Fitting an antibody to a bacterial DUF4258 domain-containing protein

How can one binder satisfy charged, polar and greasy side chains that lie close together? This mostly helical site on a bacterial DUF4258 domain-containing protein presents all three. Its charges and amides need partners to replace the water they lose, while its hydrophobic groups need a surface of matching shape.

Target sequence: MTKDEAKECLREFAQIGCFQQSVHCRERMKERQITTDDVLNVFLWGKVTEIEYKKEFDSWQCKVIGKDIDGEDLVFIAGIYEHCHTVRCITVY

Starting antibody Fv: VH: QVQLVQSGAEVKKPGASVKVSCKAFGYIFTHFLIHWVRQAPGQGLEWVGWILTISGLTNYAQKFQGRVTMTRDTSISTAYMELSRLRSDDTAVYYCARSNLSTLAMSIWGQGTMVTVSS VL: DIQMTQSPSSVSASVGDRVTIACRASESVSSWVNWYQQRPGKAPQLLIYAASRLASGVPSRFSGSGSGTDFTLTINSLQPEDFATYYCQQDDTANFTFGGGTKLEIK

Predicted structure:
Amino acid sequence: MTKDEAKECLREFAQIGCFQQSVHCRERMKERQITTDDVLNVFLWGKVTEIEYKKEFDSWQCKVIGKDIDGEDLVFIAGIYEHCHTVRCITVY
Amino acid sequence: QVQLVQSGAEVKKPGASVKVSCKAFGYIFTHFLIHWVRQAPGQGLEWVGWILTISGLTNYAQKFQGRVTMTRDTSISTAYMELSRLRSDDTAVYYCARSNLSTLAMSIWGQGTMVTVSS
Amino acid sequence: DIQMTQSPSSVSASVGDRVTIACRASESVSSWVNWYQQRPGKAPQLLIYAASRLASGVPSRFSGSGSGTDFTLTINSLQPEDFATYYCQQDDTANFTFGGGTKLEIK
């Protein structure tokens, strides 16, 4: 999976609003007061800077660098599963 | 059949507001971005903004910040663009356009709405 | 905002000619450039997306290329219906920007 293919996948799931959040990701979002709209914004317009295949989960893990709706920097780690069938927010910085 | 149908032409005086509607047919409205693009007579295309129809999140071109509001009503598959404090150089055809799912290219366009602002 | 600079602003050509239109982004947009055709009095229509992918129903005489900052639209063997205005547009960032347009006129 290329970085552009990952961005296409994240954009699709942002448009339909149908991605998963790990317990860890939800806790991190609460701590930083990060909303679902911030996630959607990063998935639509963020840059995929790193991508790695994870054999344990048969998935692609990517680092997405973007901005929240107020223009402040955000970094997500997202998982892409089953050829873009499922997208999951793993954590946020 | 997939299409976007816009409201009719408007004539406004300077200082007024206009609200243009864009009704979607033949697809799941909440799965695609809606863009608004305008074109003044004899001029090029100018992007006004987009609305993410699933959430209502918007983004506007800087020159329209503070004057434009984009909304949607998902129960009737309709997007709206309201432009306030109109001036003569807002005279243009206003288009709505739907994105592709993954690439965000503007694949489906409305027929356009002529907005004329005159004294 | 990313500026998209089209050249030329107009071109005269004959039916059967090959025409190339250039678009330059002020910073890298990867492959996230689209091309639109607009005939007089009509809404724009998507021709090319993601720099090089043909939109549905678009004739194969149209092609796109480029990555990063430099992009081209090529029309092989011009037909009478190809005389229109062409726009490039980037969708890499949230603030979408169009090029200024290239008007293709019959010679």

Every structure and outcome here is computed rather than measured, with effects on binding read from modelled complexes and the scoring of their interfaces. H: and L: mark the antibody's heavy and light chains, each numbered sequentially, and target residues have no prefix.

In the starting model, the light chain meets the charged Asp4, Lys7, Glu8 and Arg11. The heavy chain hydrogen-bonds to Gln15, and both chains lie against Trp45. Each trial is compared with the baseline, the best design so far.

Problem 1. What does L:Trp32Lys, in CDR-L1, do to binding?

Solution. It is predicted to impair binding severely. The tryptophan rests against Lys7 and Glu8, whereas the lysine variant cannot be placed reliably. Losing a broad ring and adding positive charge near Lys7 are plausible causes.

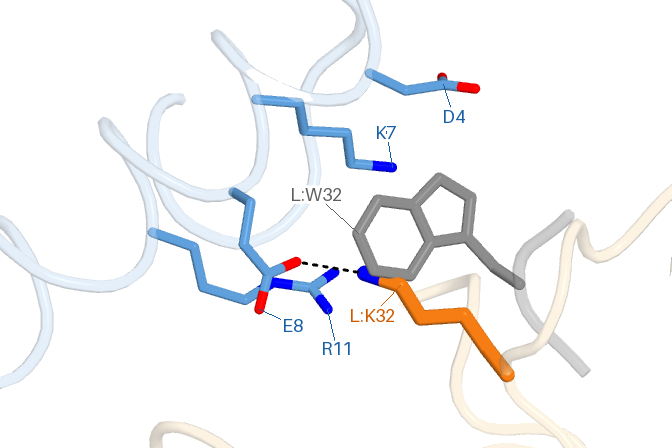
L:Trp32Lys, with the old side chain gray, the new one orange, and target residues Asp4, Lys7, Glu8 and Arg11 blue. Here and below, any dashes link polar atoms that lie close in one sampled model; the description keeps to bonds found in a majority of the models.

Problem 2. How does the neighboring substitution L:Ser31Thr fare?

Solution. It is about level by the score, so the baseline stays. Serine only grazes Asp4, and threonine hydrogen-bonds to it. The new bond may do little more than replace one to water.

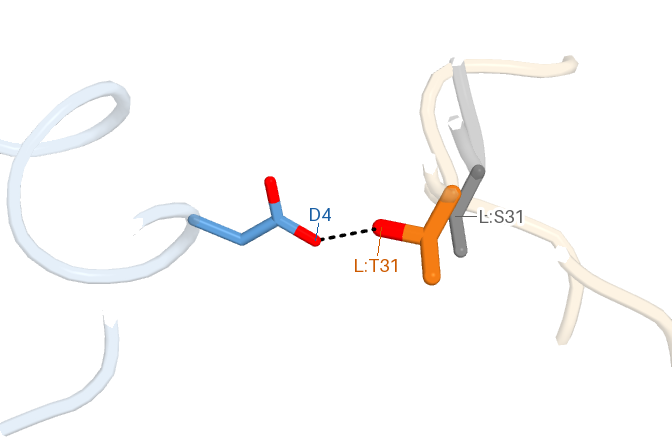
L:Ser31Thr beside the target's Asp4.

Problem 3. What follows from H:Leu101Asp + L:Asp92Pro, in CDR-H3 and CDR-L3?

Solution. Predicted binding is essentially unchanged, and neither substitution is kept. H:Asp101 retains the backbone hydrogen bond to Gln15 but loses leucine's packing against Glu12. L:Pro92 gives up a salt bridge to Lys7 and backbone bonds to Lys7 and Arg11. Gains elsewhere may compensate: H:Ser102 hydrogen-bonds to Glu8, L:Trp32 meets Asp4, and L:Asp91 pairs with the charge of Arg11.

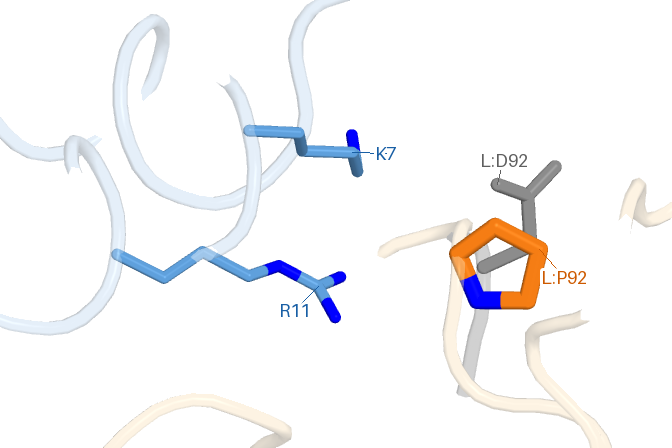
L:Asp92Pro with the target's Lys7 and Arg11.

Problem 4. What happens with H:Leu101His alone?

Solution. The substitution is predicted to improve binding and enters the baseline. Leucine packs against Glu12 and bonds to Gln15 through its backbone, while histidine only brushes both. H:Leu52 also loses Leu44, and H:Asn100 its bond to Gln15. The local contacts thus do not explain the gain, which may come from the new salt bridge between L:Asp91 and Arg11 and the packing of L:Trp32 against Asp4, though both also appear in trial 3.

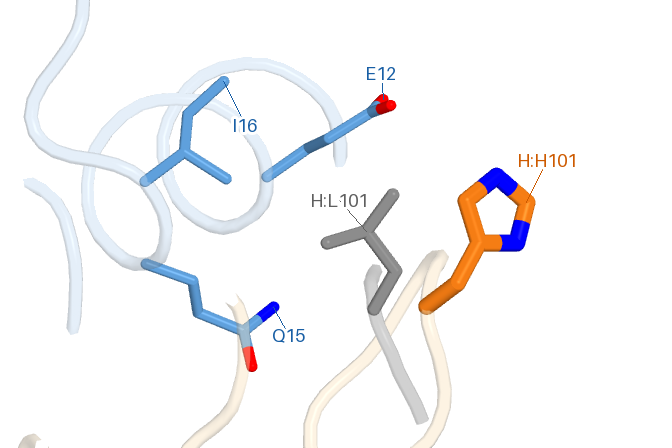
H:Leu101His near the target's Glu12, Gln15 and Ile16.

Problem 5. What is the effect of adding a charge to CDR-H1 with H:Thr30Lys?

Solution. The score hardly moves, and threonine stays. It makes only glancing contact with Gln15 and Ile16, and lysine only with Gln15, which suggests a peripheral position.

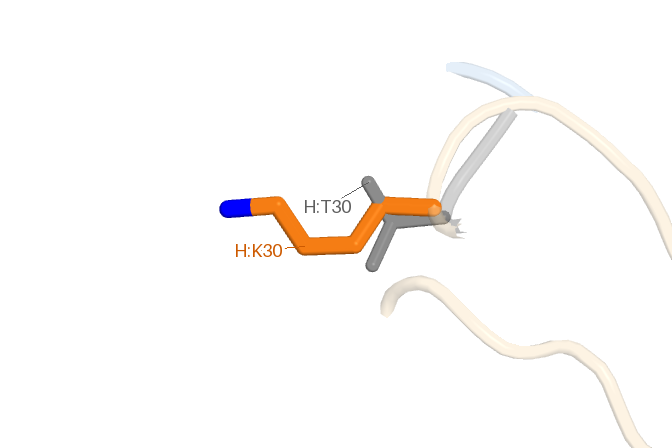
H:Thr30Lys, with no target residue near enough to draw.

Problem 6. How does the complex respond to H:Leu52Tyr, in CDR-H2?

Solution. Tyrosine is predicted to destabilize it and is dropped. It keeps leucine's contacts with Gln15 and Leu40, and adds packing against Ala14 and a hydrogen bond to that residue's backbone. H:Ile54 gains Ile16 and H:Asn100 regains Gln15, though H:Leu57 loses Asn41. These mostly added contacts do not account for the result; perhaps the rigid ring fits with strain.

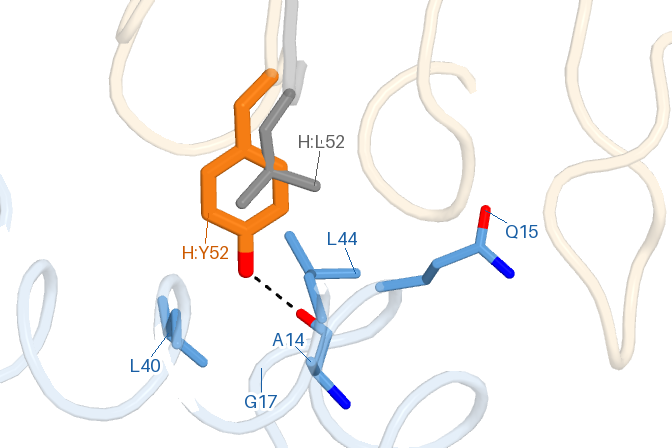
H:Leu52Tyr among the target's Ala14, Gln15, Gly17, Leu40 and Leu44.

Problem 7. Further along CDR-H2, what does H:Leu57Trp do?

Solution. This variant is inferior by the score, so leucine remains. Tryptophan keeps the contacts with Asn41 and Ile69 and reaches Leu40, but H:Leu52 loses Leu40, as though displaced. Hydrogen bonds from L:Trp32 to Asp4 and from the L:Asp92 backbone to Arg11 also disappear.

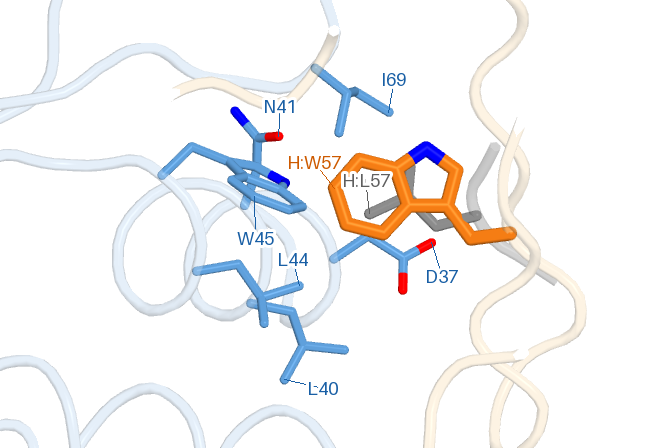
H:Leu57Trp with the target's Asp37, Leu40, Asn41, Leu44, Trp45 and Ile69.

Problem 8. What comes of H:Leu104Gly + L:Ser31Ile, in CDR-H3 and CDR-L1?

Solution. The pair is predicted to improve binding greatly, and both are carried forward. H:Leu104 lies against Arg11, Gln15, Leu44 and Trp45, whereas glycine just skims Arg11. Other residues take up the surface: H:Leu33 gains Trp45, H:Leu52 gains Leu44, and the H:Asn100 backbone bonds to Gln15. L:Ile31 trades serine's hydrogen bond to Asp4 for packing, while L:Trp32 loses its bond to Asp4 and H:Leu57 leaves Ile69. Removing bulk may let the heavy chain settle closer, but neither substitution can be credited alone.

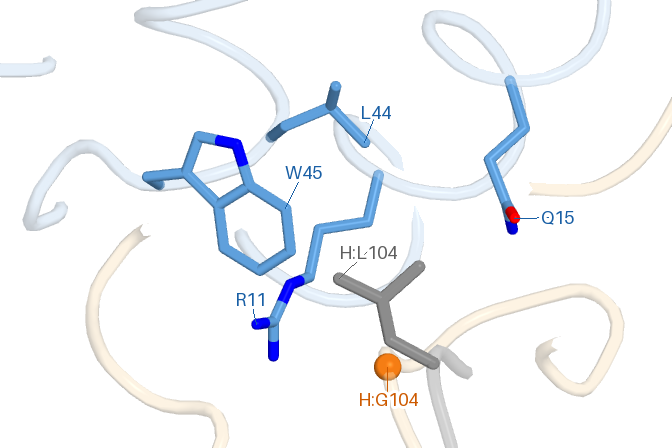
H:Leu104Gly facing the target's Arg11, Gln15, Leu44 and Trp45.

Problem 9. How does L:Ala94Phe, in CDR-L3, compare with the baseline?

Solution. It is far inferior by the score and is not kept. Both residues lie against Trp45, so the contacts offer no explanation. There may be room here for a methyl group but not for a ring.

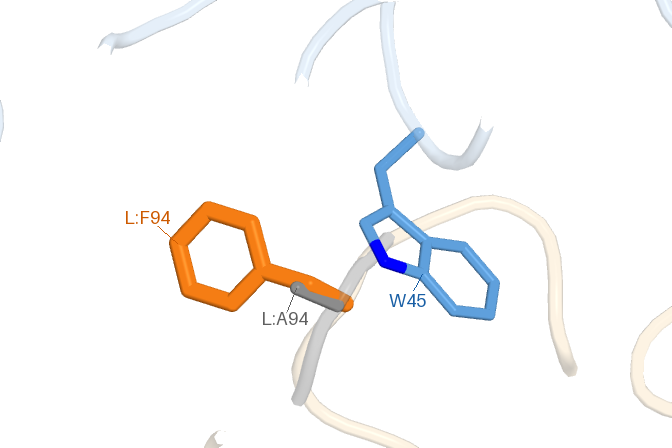
L:Ala94Phe beside the target's Trp45.

Problem 10. What results from L:Ile31Trp + L:Thr93Ile, in CDR-L1 and CDR-L3?

Solution. Together they are predicted to destabilize the complex strongly, and the baseline holds. Tryptophan covers Asp4 as isoleucine does, while L:Ile93 loses threonine's faint touch on Trp45. H:Trp50 takes over Leu44 from H:Leu52, H:Ile54 gains Ile16, and L:Trp32 bonds to Asp4. However, the L:Asp91 salt bridge to Arg11 and the H:Ser55 hydrogen bond to Asp37 break. These polar losses may dominate, whichever substitution causes them.

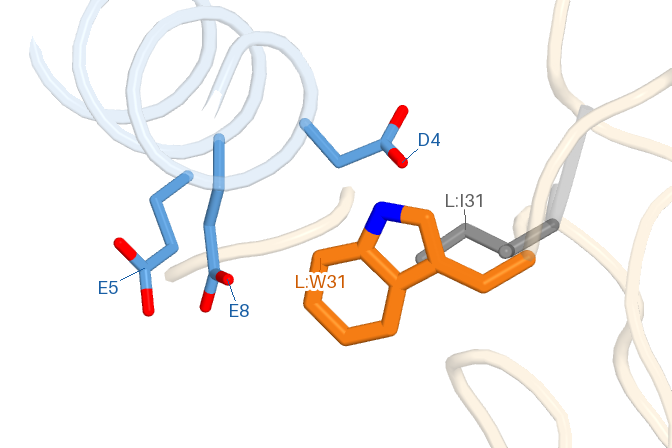
L:Ile31Trp near the target's Asp4, Glu5 and Glu8.

Problem 11. What if the CDR-L3 substitution is L:Ala94Pro?

Solution. Proline is predicted to impair binding, so alanine stays. Contact with Trp45 persists, but H:Leu52 loses Leu44 and H:Ser55 loses its bond to Asp37. Like phenylalanine, proline is bulkier than alanine, and it may shift how the antibody sits.

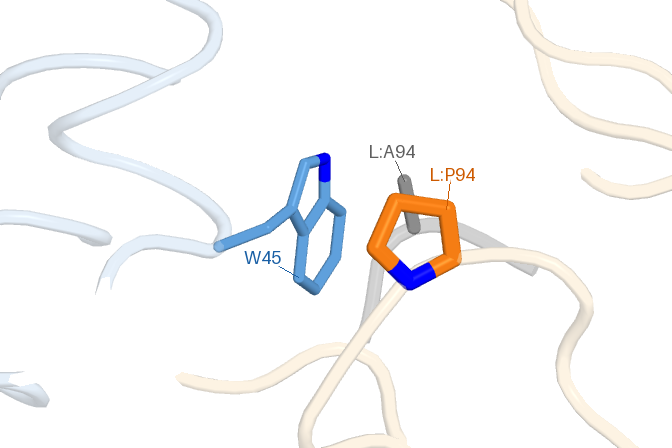
L:Ala94Pro next to the target's Trp45.

Problem 12. In the same loop, how does L:Asp91Pro + L:Thr93Asn fare?

Solution. By the score it is far inferior, and both are discarded. In the baseline, L:Asp91 holds Arg11 by a salt bridge and a backbone hydrogen bond, while L:Thr93 scarcely reaches Trp45. The variant yields no dependable model of the complex. Losing the charge that pairs with Arg11 is a likely cause, though the trial does not isolate it.

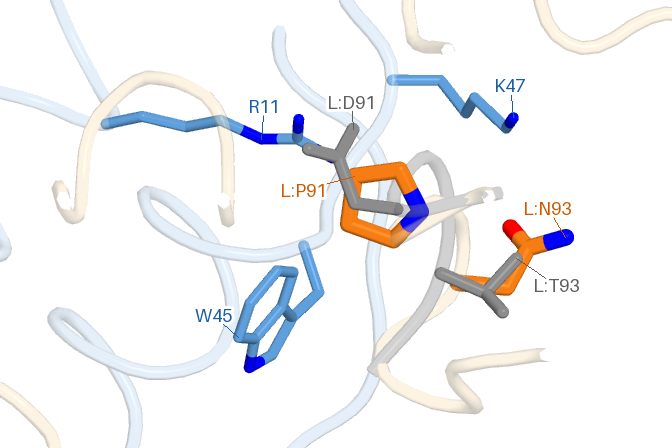
L:Asp91Pro + L:Thr93Asn with the target's Arg11, Trp45 and Lys47.

Problem 13. What does H:Ile54Ser + H:Ser102Phe do in CDR-H2 and CDR-H3?

Solution. The combination is predicted to impair binding and is set aside. H:Ile54 lightly touches the stretch from Ala14 to Gly17, and serine only Gln15. H:Phe102 still lies against Glu8 but has no hydroxyl to bond with it. H:Thr103 also loses Glu8, and H:Leu52 loses Leu44. Covering a carboxylate without a polar partner may be costly, but either substitution could contribute.

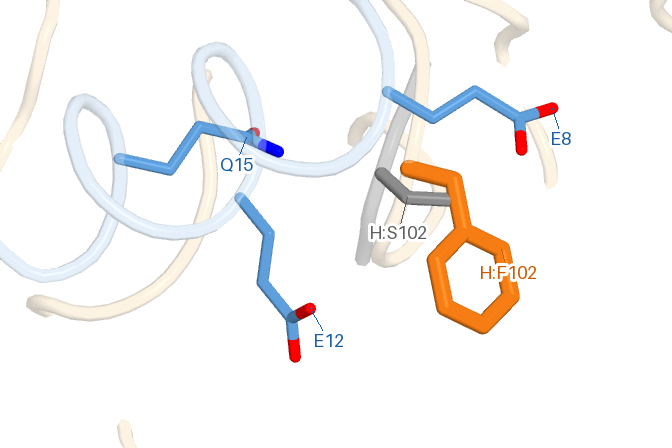
H:Ser102Phe near the target's Glu8, Glu12 and Gln15.

Problem 14. What is the outcome of H:Leu57Tyr, in CDR-H2?

Solution. It is predicted to destabilize the complex, leaving the baseline as it is. Leucine now rests on Asp37, whereas tyrosine meets Asn41 and Ile69, and H:Thr103 loses Glu8. Together with the tryptophan trial, this suggests that large aromatics fit poorly here.

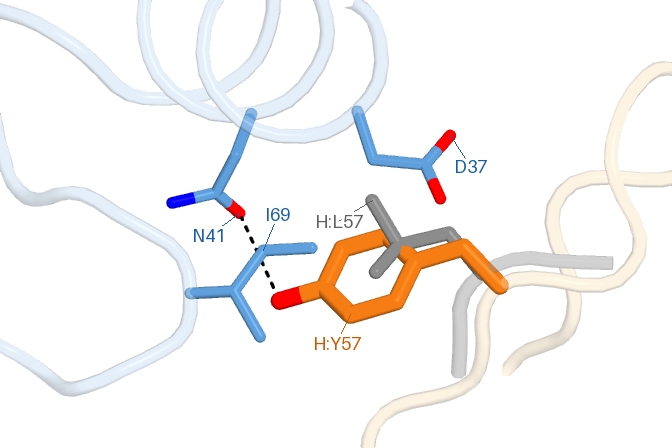
H:Leu57Tyr with the target's Asp37, Asn41 and Ile69.

Problem 15. How does H:Asn100Phe, in CDR-H3, affect the design?

Solution. The variant is inferior by the score, and asparagine is retained. The backbone hydrogen bond to Gln15 vanishes, phenylalanine finds no lasting partner, and H:Thr103 again loses Glu8. The side chain may matter by shaping the loop that presents the backbone.

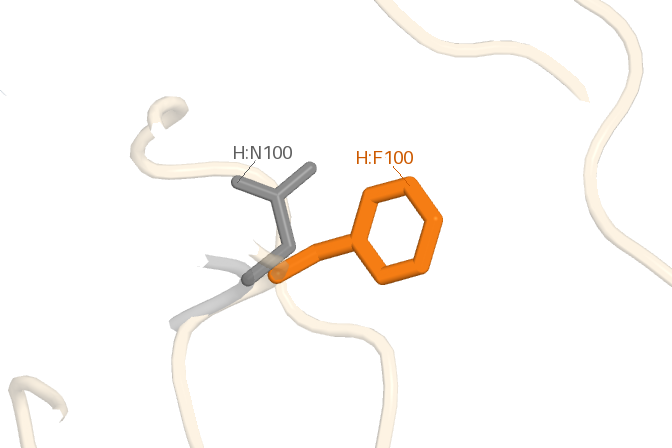
H:Asn100Phe, with no target residue close enough to show.

Problem 16. What does L:Phe96Pro, in CDR-L3, do to the complex?

Solution. It is predicted to stabilize the complex and joins the baseline. Proline lies against Trp45 as phenylalanine does, and H:Leu33 gains Leu44. The smaller ring may preserve hydrophobic contact while letting the heavy chain approach.

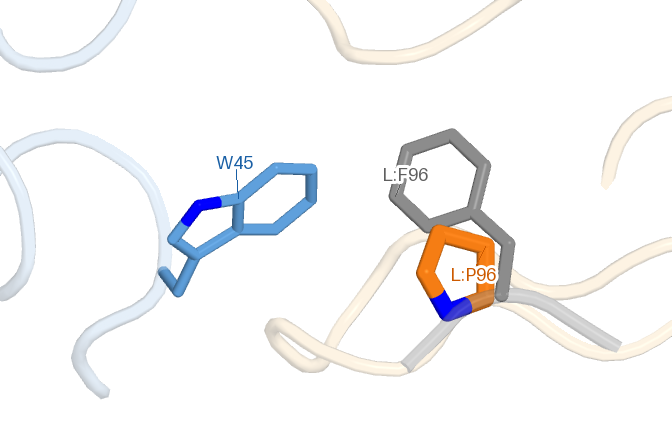
L:Phe96Pro against the target's Trp45.

The best design overall carries H:Leu101His + H:Leu104Gly + L:Ser31Ile + L:Phe96Pro. It is far superior to the start by the score, and its interface is predicted with confidence.

Final design: VH: QVQLVQSGAEVKKPGASVKVSCKAFGYIFTHFLIHWVRQAPGQGLEWVGWILTISGLTNYAQKFQGRVTMTRDTSISTAYMELSRLRSDDTAVYYCARSNHSTGAMSIWGQGTMVTVSS VL: DIQMTQSPSSVSASVGDRVTIACRASESVSIWVNWYQQRPGKAPQLLIYAASRLASGVPSRFSGSGSGTDFTLTINSLQPEDFATYYCQQDDTANPTFGGGTKLEIK

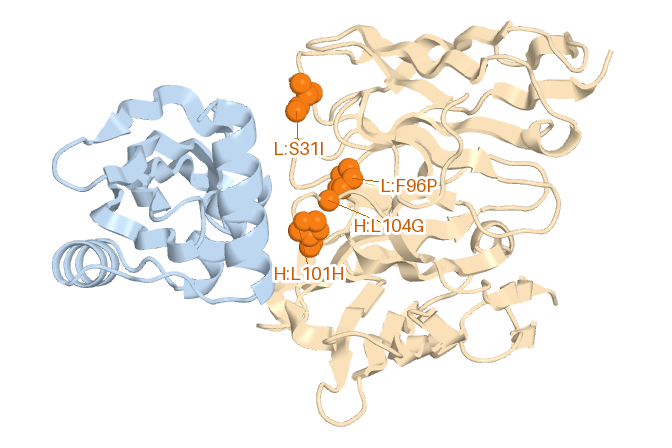
The whole final complex, with the target pale blue, the binder pale orange, and side chains that differ from the start as orange spheres.

What, then, does this target want? At its charged patch, the predictions favor complementary partners: L:Asp91 for Arg11, L:Arg53 and the hydroxyl of H:Ser102 for Glu8, and L:Ser30 for Asp4. The broad ring of L:Trp32 spans Asp4, Lys7 and Glu8, with L:Ile31 alongside. L:Asp92 pairs with Lys7, although one double substitution replaces it at no net cost.

Around Gln15, they favor hydrogen bonds from H:Ser99 and from the backbones of H:Leu33, H:Asn100 and H:His101. Over Leu40, Leu44 and Trp45, they favor a hydrophobic surface built from H:Leu33, H:Trp50 and H:Leu52, with compact residues nearby: L:Ala94, L:Pro96 and H:Gly104, the last tested only together with L:Ile31.

The predictions disfavor large aromatics in place of H:Leu52, H:Leu57, H:Asn100 or L:Ala94, proline in place of L:Ala94, lysine in place of L:Trp32, and combinations that break the salt bridge to Arg11. On this site, a side chain that leaves its neighbors room tends to be favored over one that simply reaches more of the target.